Designing a small binder against a DUF695 domain

A tryptophan on a strand of the target, a DUF695 domain-containing protein from Xanthomonadaceae, marked one end of a site where greasy side chains lay among aspartates. The binder was a 65-residue miniprotein. All structures and effects described here came from computation, and none from experiment.

Target sequence: MDTDRQDWTLYDTDDAEDGPRVWQIREAFPDGLKPAAFPVAVIVEWQYADEGLPDPDTLAALHAFEADLAPLDAPEGDALLTHVIRGGGISELCWYVRDQEAFMQGFNQVLAGKPRYPLAIEFLEDPEWDYRRSIVENFAH

Starting binder sequence: MEEKKVFENLEDALKYMKENKQEKAPRLILRSDGRIIMYTSDGKAGDAEKRIAVLEDMLKEILSR

Here is the predicted structure of the unmutated complex.
């Protein structure tokens, strides 16, 4: 029963089918957190290339964008950033949120006055966190 | 096989990665106390420069929140 509290795990994968990817996965959640209280996955994708990992200029742009979004991760509040994946020419961020509309109001507020980023945004009703589980299970072995 | 390495802080872990760019390190764990646990293996990593840059960026972002 160790206190190996793991806030985040990073995986660095490279195989013939998927190519190089770096996965950042949140592992620590507030005690007693119930996935059903955060039933919507908000998936934000930025396609920076056709494939592969970002070059230095692209990485700098992704960093600036994600720093602007840092306030949206509120584990004691309304939204939890659960993963960031970079690879295959795409940067994907995922939050699980209590309320989609409220989250998007905050999302738009933190980006107000910023450059228009080339984003695709998806919403998934996922009260059991099946999407996160599918990602974590890639590394269960 | 996999070897476990423990670093007291991000700076030490980054120095190790930059000095051992070709070493495969498929898993890193960021602990709440700021330590970094790195698992390394006998394999060699392709495209080491980009992989290390992405890892560095992610680790710095997490710790800067």
């Amino acid at each position: 029963m160790d206190t190996d509290r793991q806030d985040w795990t990073l995986y660095d994968t490279d195989d013939a089918e998927d190519g190089p990817r770096v996965w950042q996965i949140r592992e620590a959640f507030p005690d007693g957190l119930k996935p059903a209280a955060f039933p919507v996955a908000v998936i934000v994708e930025w396609q920076y290339a056709d494939e592969g990992l970002p070059d230095p200029d692209t990485l700098a742009a992704l960093h600036a964008f994600e720093a602007d979004l840092a306030p949206l991760d509120a584990p004691e509040g309304d939204a939890l950033l659960t993963h960031v994946i970079r690879g295959g020419g795409i940067s994907e961020l995922c939050w699980y949120v209590r309320d989609q509309e409220a989250f998007m109001q905050g999302f738009n507020q933190v980006l107000a006055g910023k450059p228009r980023y080339p984003l695709a945004i998806e919403f998934l009703e996922d009260p059991e966190w099946d999407y996160r589980r599918s990602i974590v299970e890639n590394f269960a072995h | 096989m996999e070897e476990k390495k423990v670093f007291e802080n991000l700076e030490d872990a980054l120095k190790y990665m930059k000095e051992n760019k070709q070493e495969k390190a498929p898993r890193l764990i960021l602990r709440s106390d700021g330590r970094i646990i790195m698992y390394t293996s006998d394999g060699k990593a392709g495209d080491a420069e980009k992989r290390i840059a992405v890892l560095e960026d992610m680790l710095k972002e997490i710790l800067s929140r």

The binder's second strand paired backbone to backbone with the target strand carrying that tryptophan, W8, along with L10 and D12. Its second helix laid V54, L55, M58, L59 and I62 across a surface including target W8, L10, V22 and V84. Each variant was built on and compared with the incumbent, the best design up to that point. Edits always refer to the binder.

A25→H altered a loop residue that only grazed target D12. The variant scored about level with the incumbent and was not kept. H25 took over the backbone hydrogen bond to D12 from binder P26, probably an even trade.

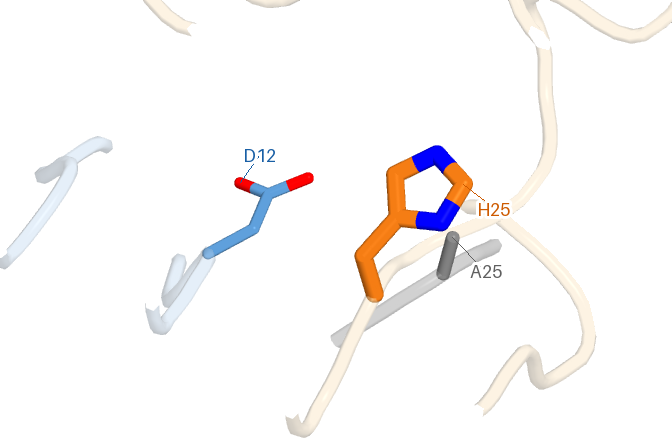
A25→H beside target D12, with the old side chain gray, the new one orange and target residues blue. The close-ups each come from a single predicted structure, whose polar contacts are dashed; the description keeps to bonds found in a majority of the models.

R51→A removed a second-helix arginine that formed a salt bridge with target D12 and rested on target L53. It came out far behind in the prediction, with no reliable placement on the target. Alanine offers neither the charge nor the reach, and both may have mattered.

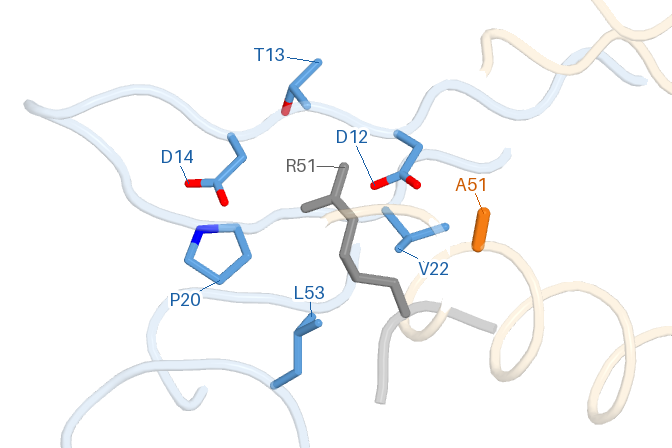
R51→A laid onto the incumbent's pose, near target D12, D14 and L53.

S32→K/D57→L/L59→V changed a loop serine skimming target R5 and D7, a helix aspartate bonded to target H63 and R86, and a helix leucine against target L10. The variant was expected to be a weaker binder. K32 gained a salt bridge to D7, but L57 lost the polar bonds and V59 hardly reached L10. Those losses plausibly outweighed the gain, though no edit was isolated.

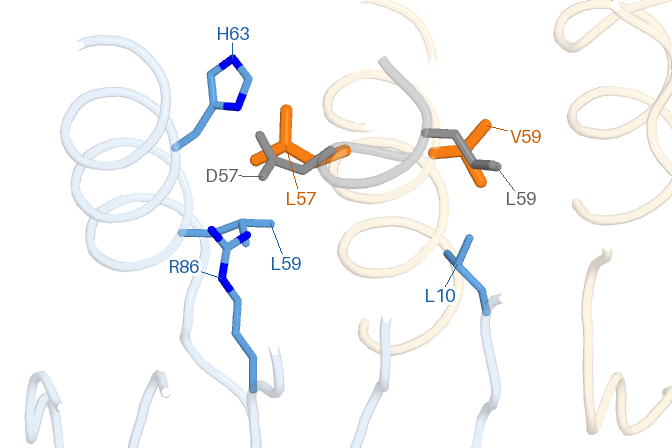
D57→L and L59→V with target L10, L59, H63 and R86.

A53→V enlarged a second-helix residue that just brushed target L59. It scored far below the incumbent, and no dependable complex emerged. Branched valine suits helices less well than alanine and may also have crowded this spot.

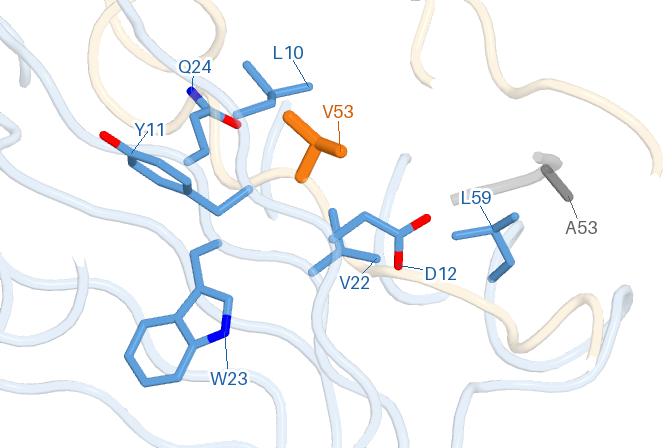
A53→V superimposed on the incumbent's pose, with target L10, V22 and L59.

K50→F/I52→L/E61→L made the same helix greasier. K50 had leaned on target L53 and D55, I52 had no lasting target contact, and E61 sat near the like-charged target E66. The combination was expected to reduce affinity sharply. Its docking was uncertain, and the cost could not be assigned to one edit.

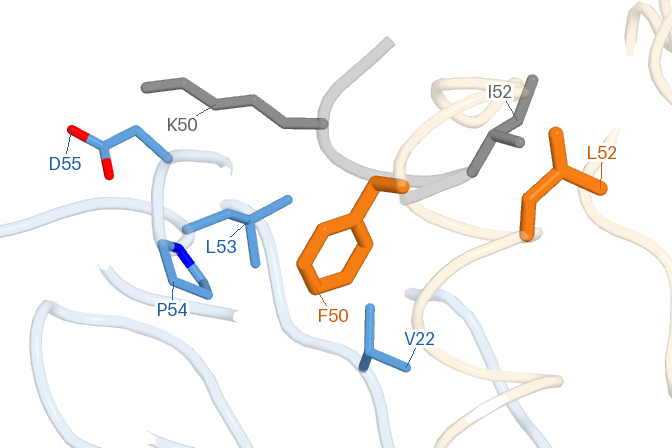
K50→F and I52→L near target L53, P54 and D55.

R27→F put an aromatic ring on the pairing strand, where arginine had lain across target T9 and Y11. The prediction left it far behind, without a trustworthy binding mode. A rigid ring may have fitted there less well than a flexible polar chain.

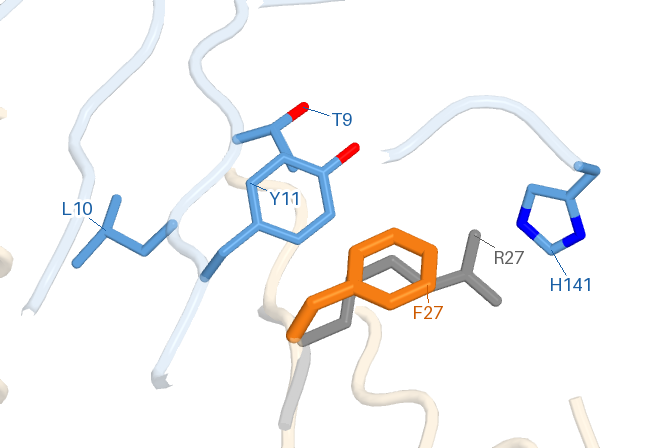
R27→F alongside target T9 and Y11.

Y16→F/S32→K/K50→L combined a first-helix position that had no steady hold on the target with the serine near target D7 and the lysine on target L53 and D55. This variant scored below the incumbent. K32 again paired with D7, L50 touched target L53 and P54 but not D55, and binder M58 slipped off target L10. The added salt bridge was evidently insufficient to offset the other changes.

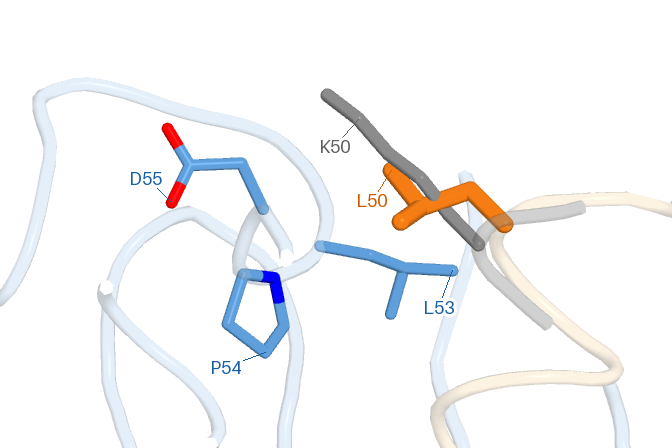
K50→L with target L53, P54 and D55.

R51→Y tried tyrosine in place of the arginine paired with target D12. A much weaker binder was expected, and its position was unresolved. Bulk without positive charge seemed a poor substitute.

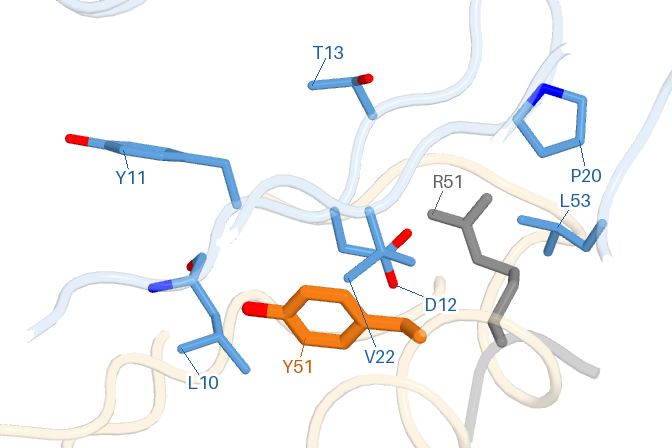
R51→Y overlaid on the incumbent's pose, near target D12, P20 and L53.

P26→Y/S32→R/V54→G replaced a loop proline backbone-bonded to target D12, the lightly engaged serine, and a helix valine seated on target V22, P54 and R86. It came out behind in the prediction. Y26 added contact with D12, while R32 and G54 scarcely met the target. Glycine strips away packing and loosens helices, making it a likely but unproven cause.

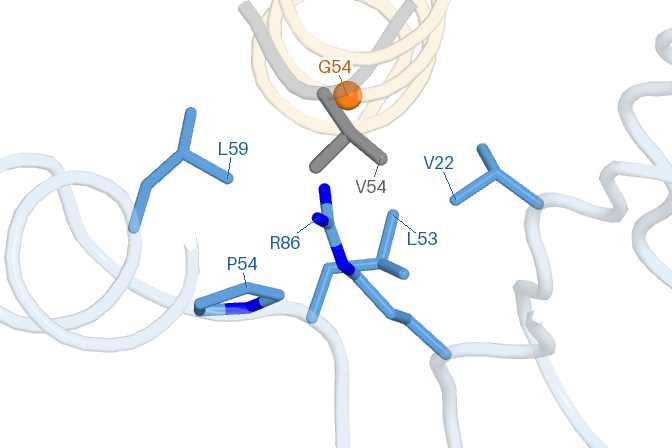
V54→G among target V22, P54 and R86.

L30→V shortened a pairing-strand residue whose backbone bonded to target D7 and W8. It was expected to enhance affinity and became the incumbent. V30 kept the bond to W8, while binder L28 and I62 gained packing on target L10 and binder R65 settled on W8. Valine favors strands, and its smaller size may have let neighbors close in.

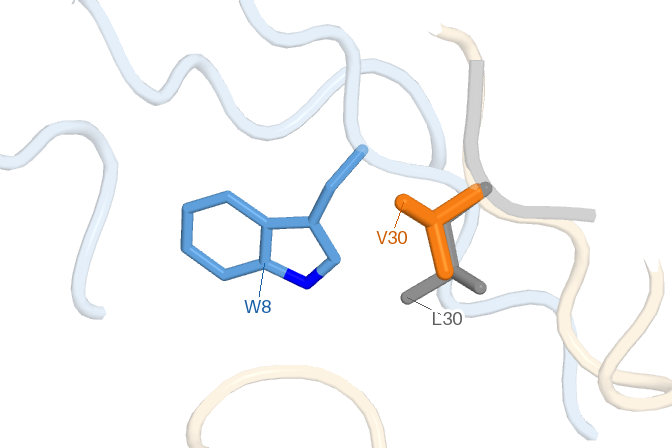
L30→V next to target W8.

R51→L placed a hydrophobic side chain where arginine now formed salt bridges with both target D12 and D14. It scored far below the new incumbent and had no convincing docked structure. Leucine presumably left those acids without a partner.

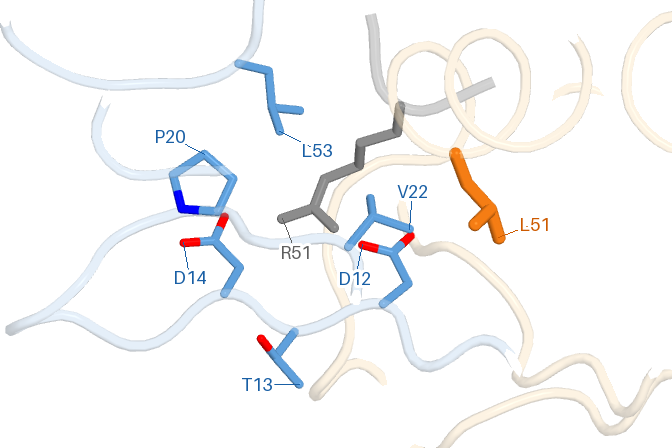
R51→L set onto the incumbent's pose, with target D12, D14 and L53.

R51→Q offered the same aspartates a polar but neutral residue. This too was expected to reduce affinity greatly, and the complex was poorly defined. Hydrogen bonding apparently could not replace arginine's charge and length.

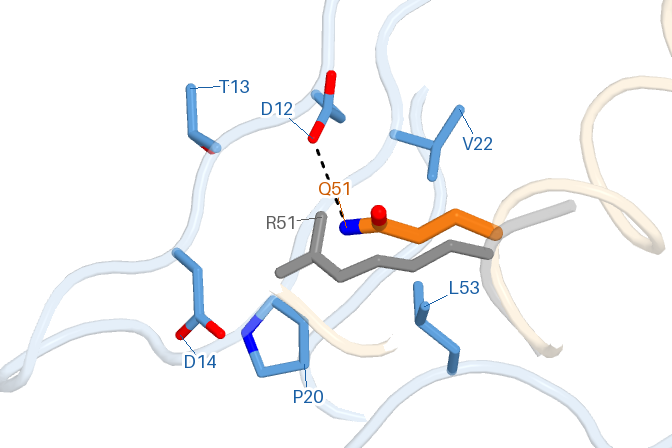
R51→Q near target D12, D14 and L53.

I29→N swapped a strand isoleucine that, in the incumbent, only skimmed target W8 and T9. The variant came out ahead in the prediction and was carried forward. N29 hydrogen-bonded to target Q6 and T9, binder K-free strand neighbor R31 engaged target D4 and Q6, and binder S32 gained a backbone bond to target R5. An amide probably suited these polar surroundings and helped extend the strand pairing.

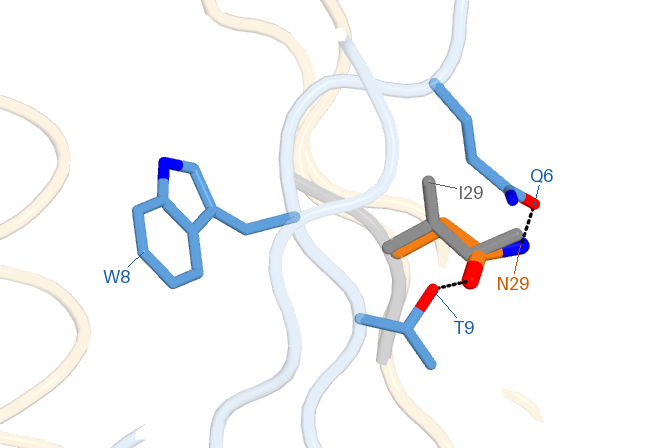
I29→N with target Q6, W8 and T9.

L28→K/R35→E/R65→L altered a strand leucine backbone-bonded to and packed on target L10, a third-strand arginine paired with target D4, and the terminal arginine on target W8 and Q24. It was expected to be a far weaker binder, and no credible arrangement was found. A charge beside L10, an acid facing D4 or the lost hydrogen bond to Q24 could each have contributed.

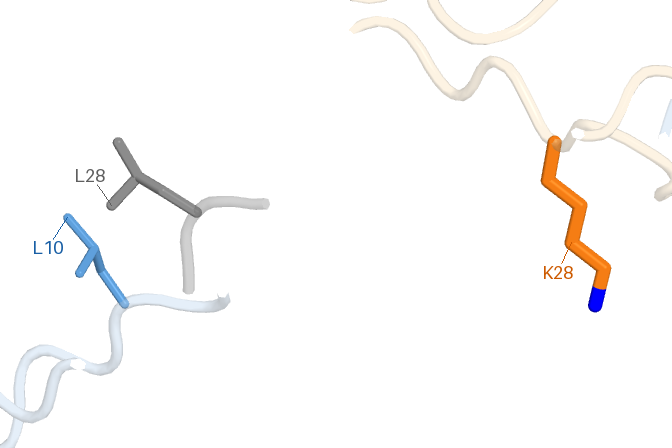
L28→K placed on the incumbent's pose beside target L10.

A53→L enlarged the helix alanine at the edge of target L59. It scored far below the incumbent. The leucine only grazed target P56 and L59, while binder R51, V54 and L55 lost packing on target L53, R86 and L10, respectively. Since leucine suits helices, excess size better explained both results at this position.

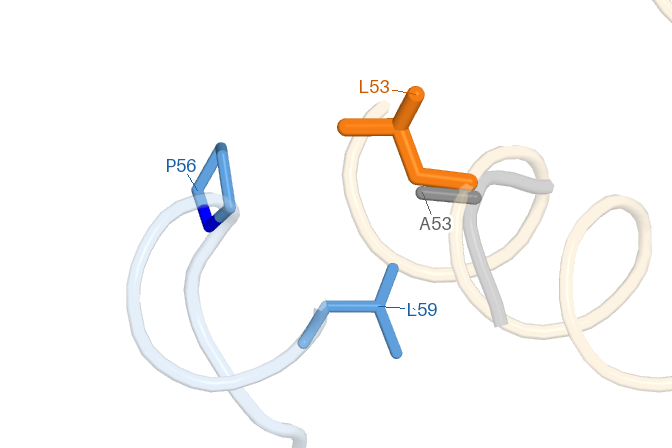
A53→L near target P56 and L59.

R27→Q/R31→K/A45→V changed the strand arginine on target T9 and Y11, another that engaged target D4, R5 and Q6, and a loop alanine with no regular target contact. This variant was expected to be a stronger binder and took over as incumbent. Q27 preserved the packing, K31 kept a hydrogen bond to the backbone of D4 but not the salt bridge, and V45 stayed clear of the target. Binder N29 lost its bond to T9. The contacts did not explain the gain, and no single edit could be credited.

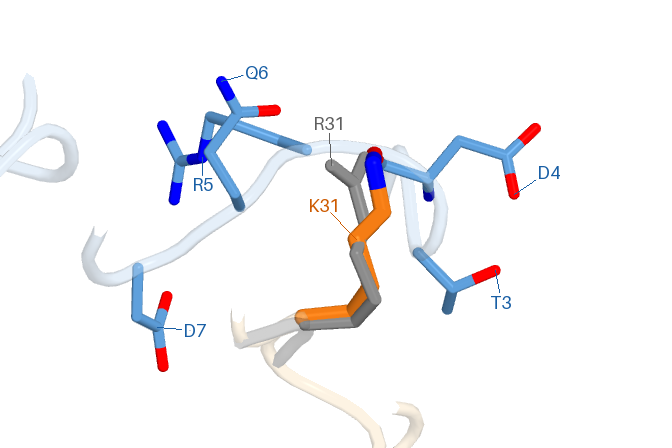
R31→K with target D4, R5 and Q6.

L59→Y enlarged the binder's helix leucine that pressed on target L10. It fell far behind in the prediction, with its placement in doubt. Tyrosine was probably too large or too polar for this spot.

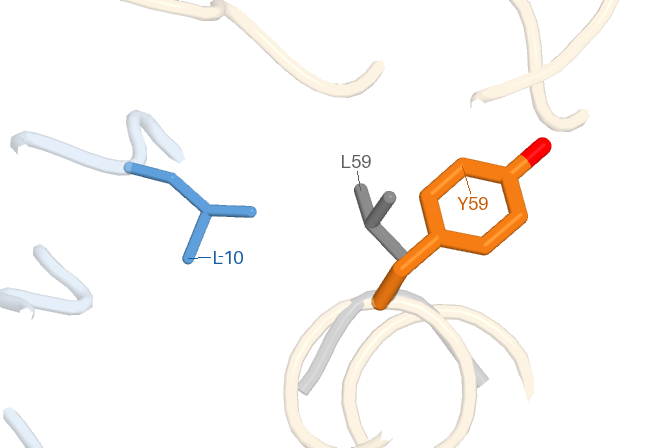
L59→Y beside target L10.

D33→Y changed a loop aspartate that made no consistent target contact. It scored far below the incumbent and could not be docked with confidence. Interface contacts offered no explanation, though aspartate often stabilizes turns.

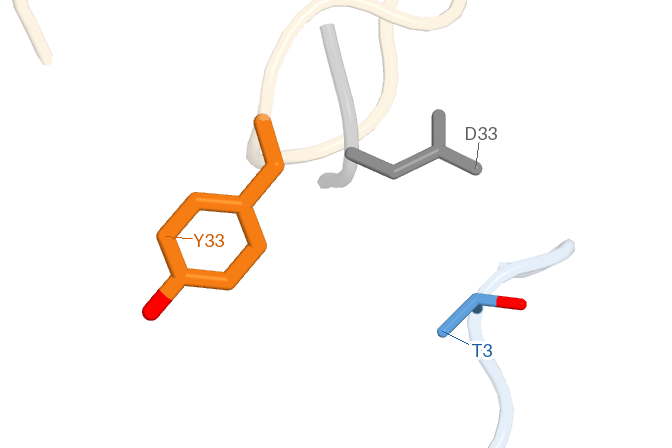
D33→Y mapped onto the incumbent's pose near target T3.

E61→L, this time alone, removed the helix glutamate close to target E66. It was expected to reduce affinity substantially. L61 packed on target H63, E66 and A67, but binder R51 lost its salt bridge to target D14. Relieving a local repulsion may have shifted the helix at a greater cost elsewhere.

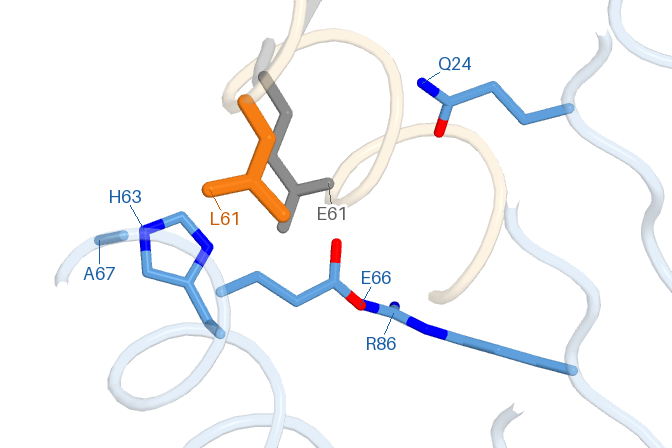
E61→L with target H63, E66 and A67.

The best design overall carried R27→Q/I29→N/L30→V/R31→K/A45→V. It scored far above the starting binder, and its interface was predicted with confidence.

Final binder sequence: MEEKKVFENLEDALKYMKENKQEKAPQLNVKSDGRIIMYTSDGKVGDAEKRIAVLEDMLKEILSR

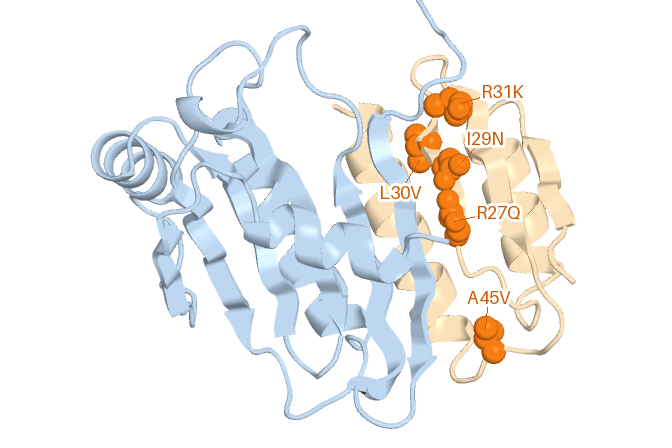
The final complex, with the target pale blue, the binder pale orange and side chains differing from the start as orange spheres.

The predictions favored a binder strand paired with the target backbone from R5 to D12, with a compact valine at binder position 30 near target W8 and a polar asparagine at 29 near target Q6. Flexible polar residues suited positions 27 and 31. On the helix, they favored arginine at 51 facing target D12 and D14, since every replacement tried fared far worse. Binder V54, L55, M58, L59 and I62 supplied hydrophobic cover for target W8, L10 and V22, and D57 met target H63 and R86, although few of these were tested singly. The predictions argued against enlarging binder A53, placing aromatic rings at 27, 33 or 59, and trading E61 for leucine, even though that glutamate faced a like charge.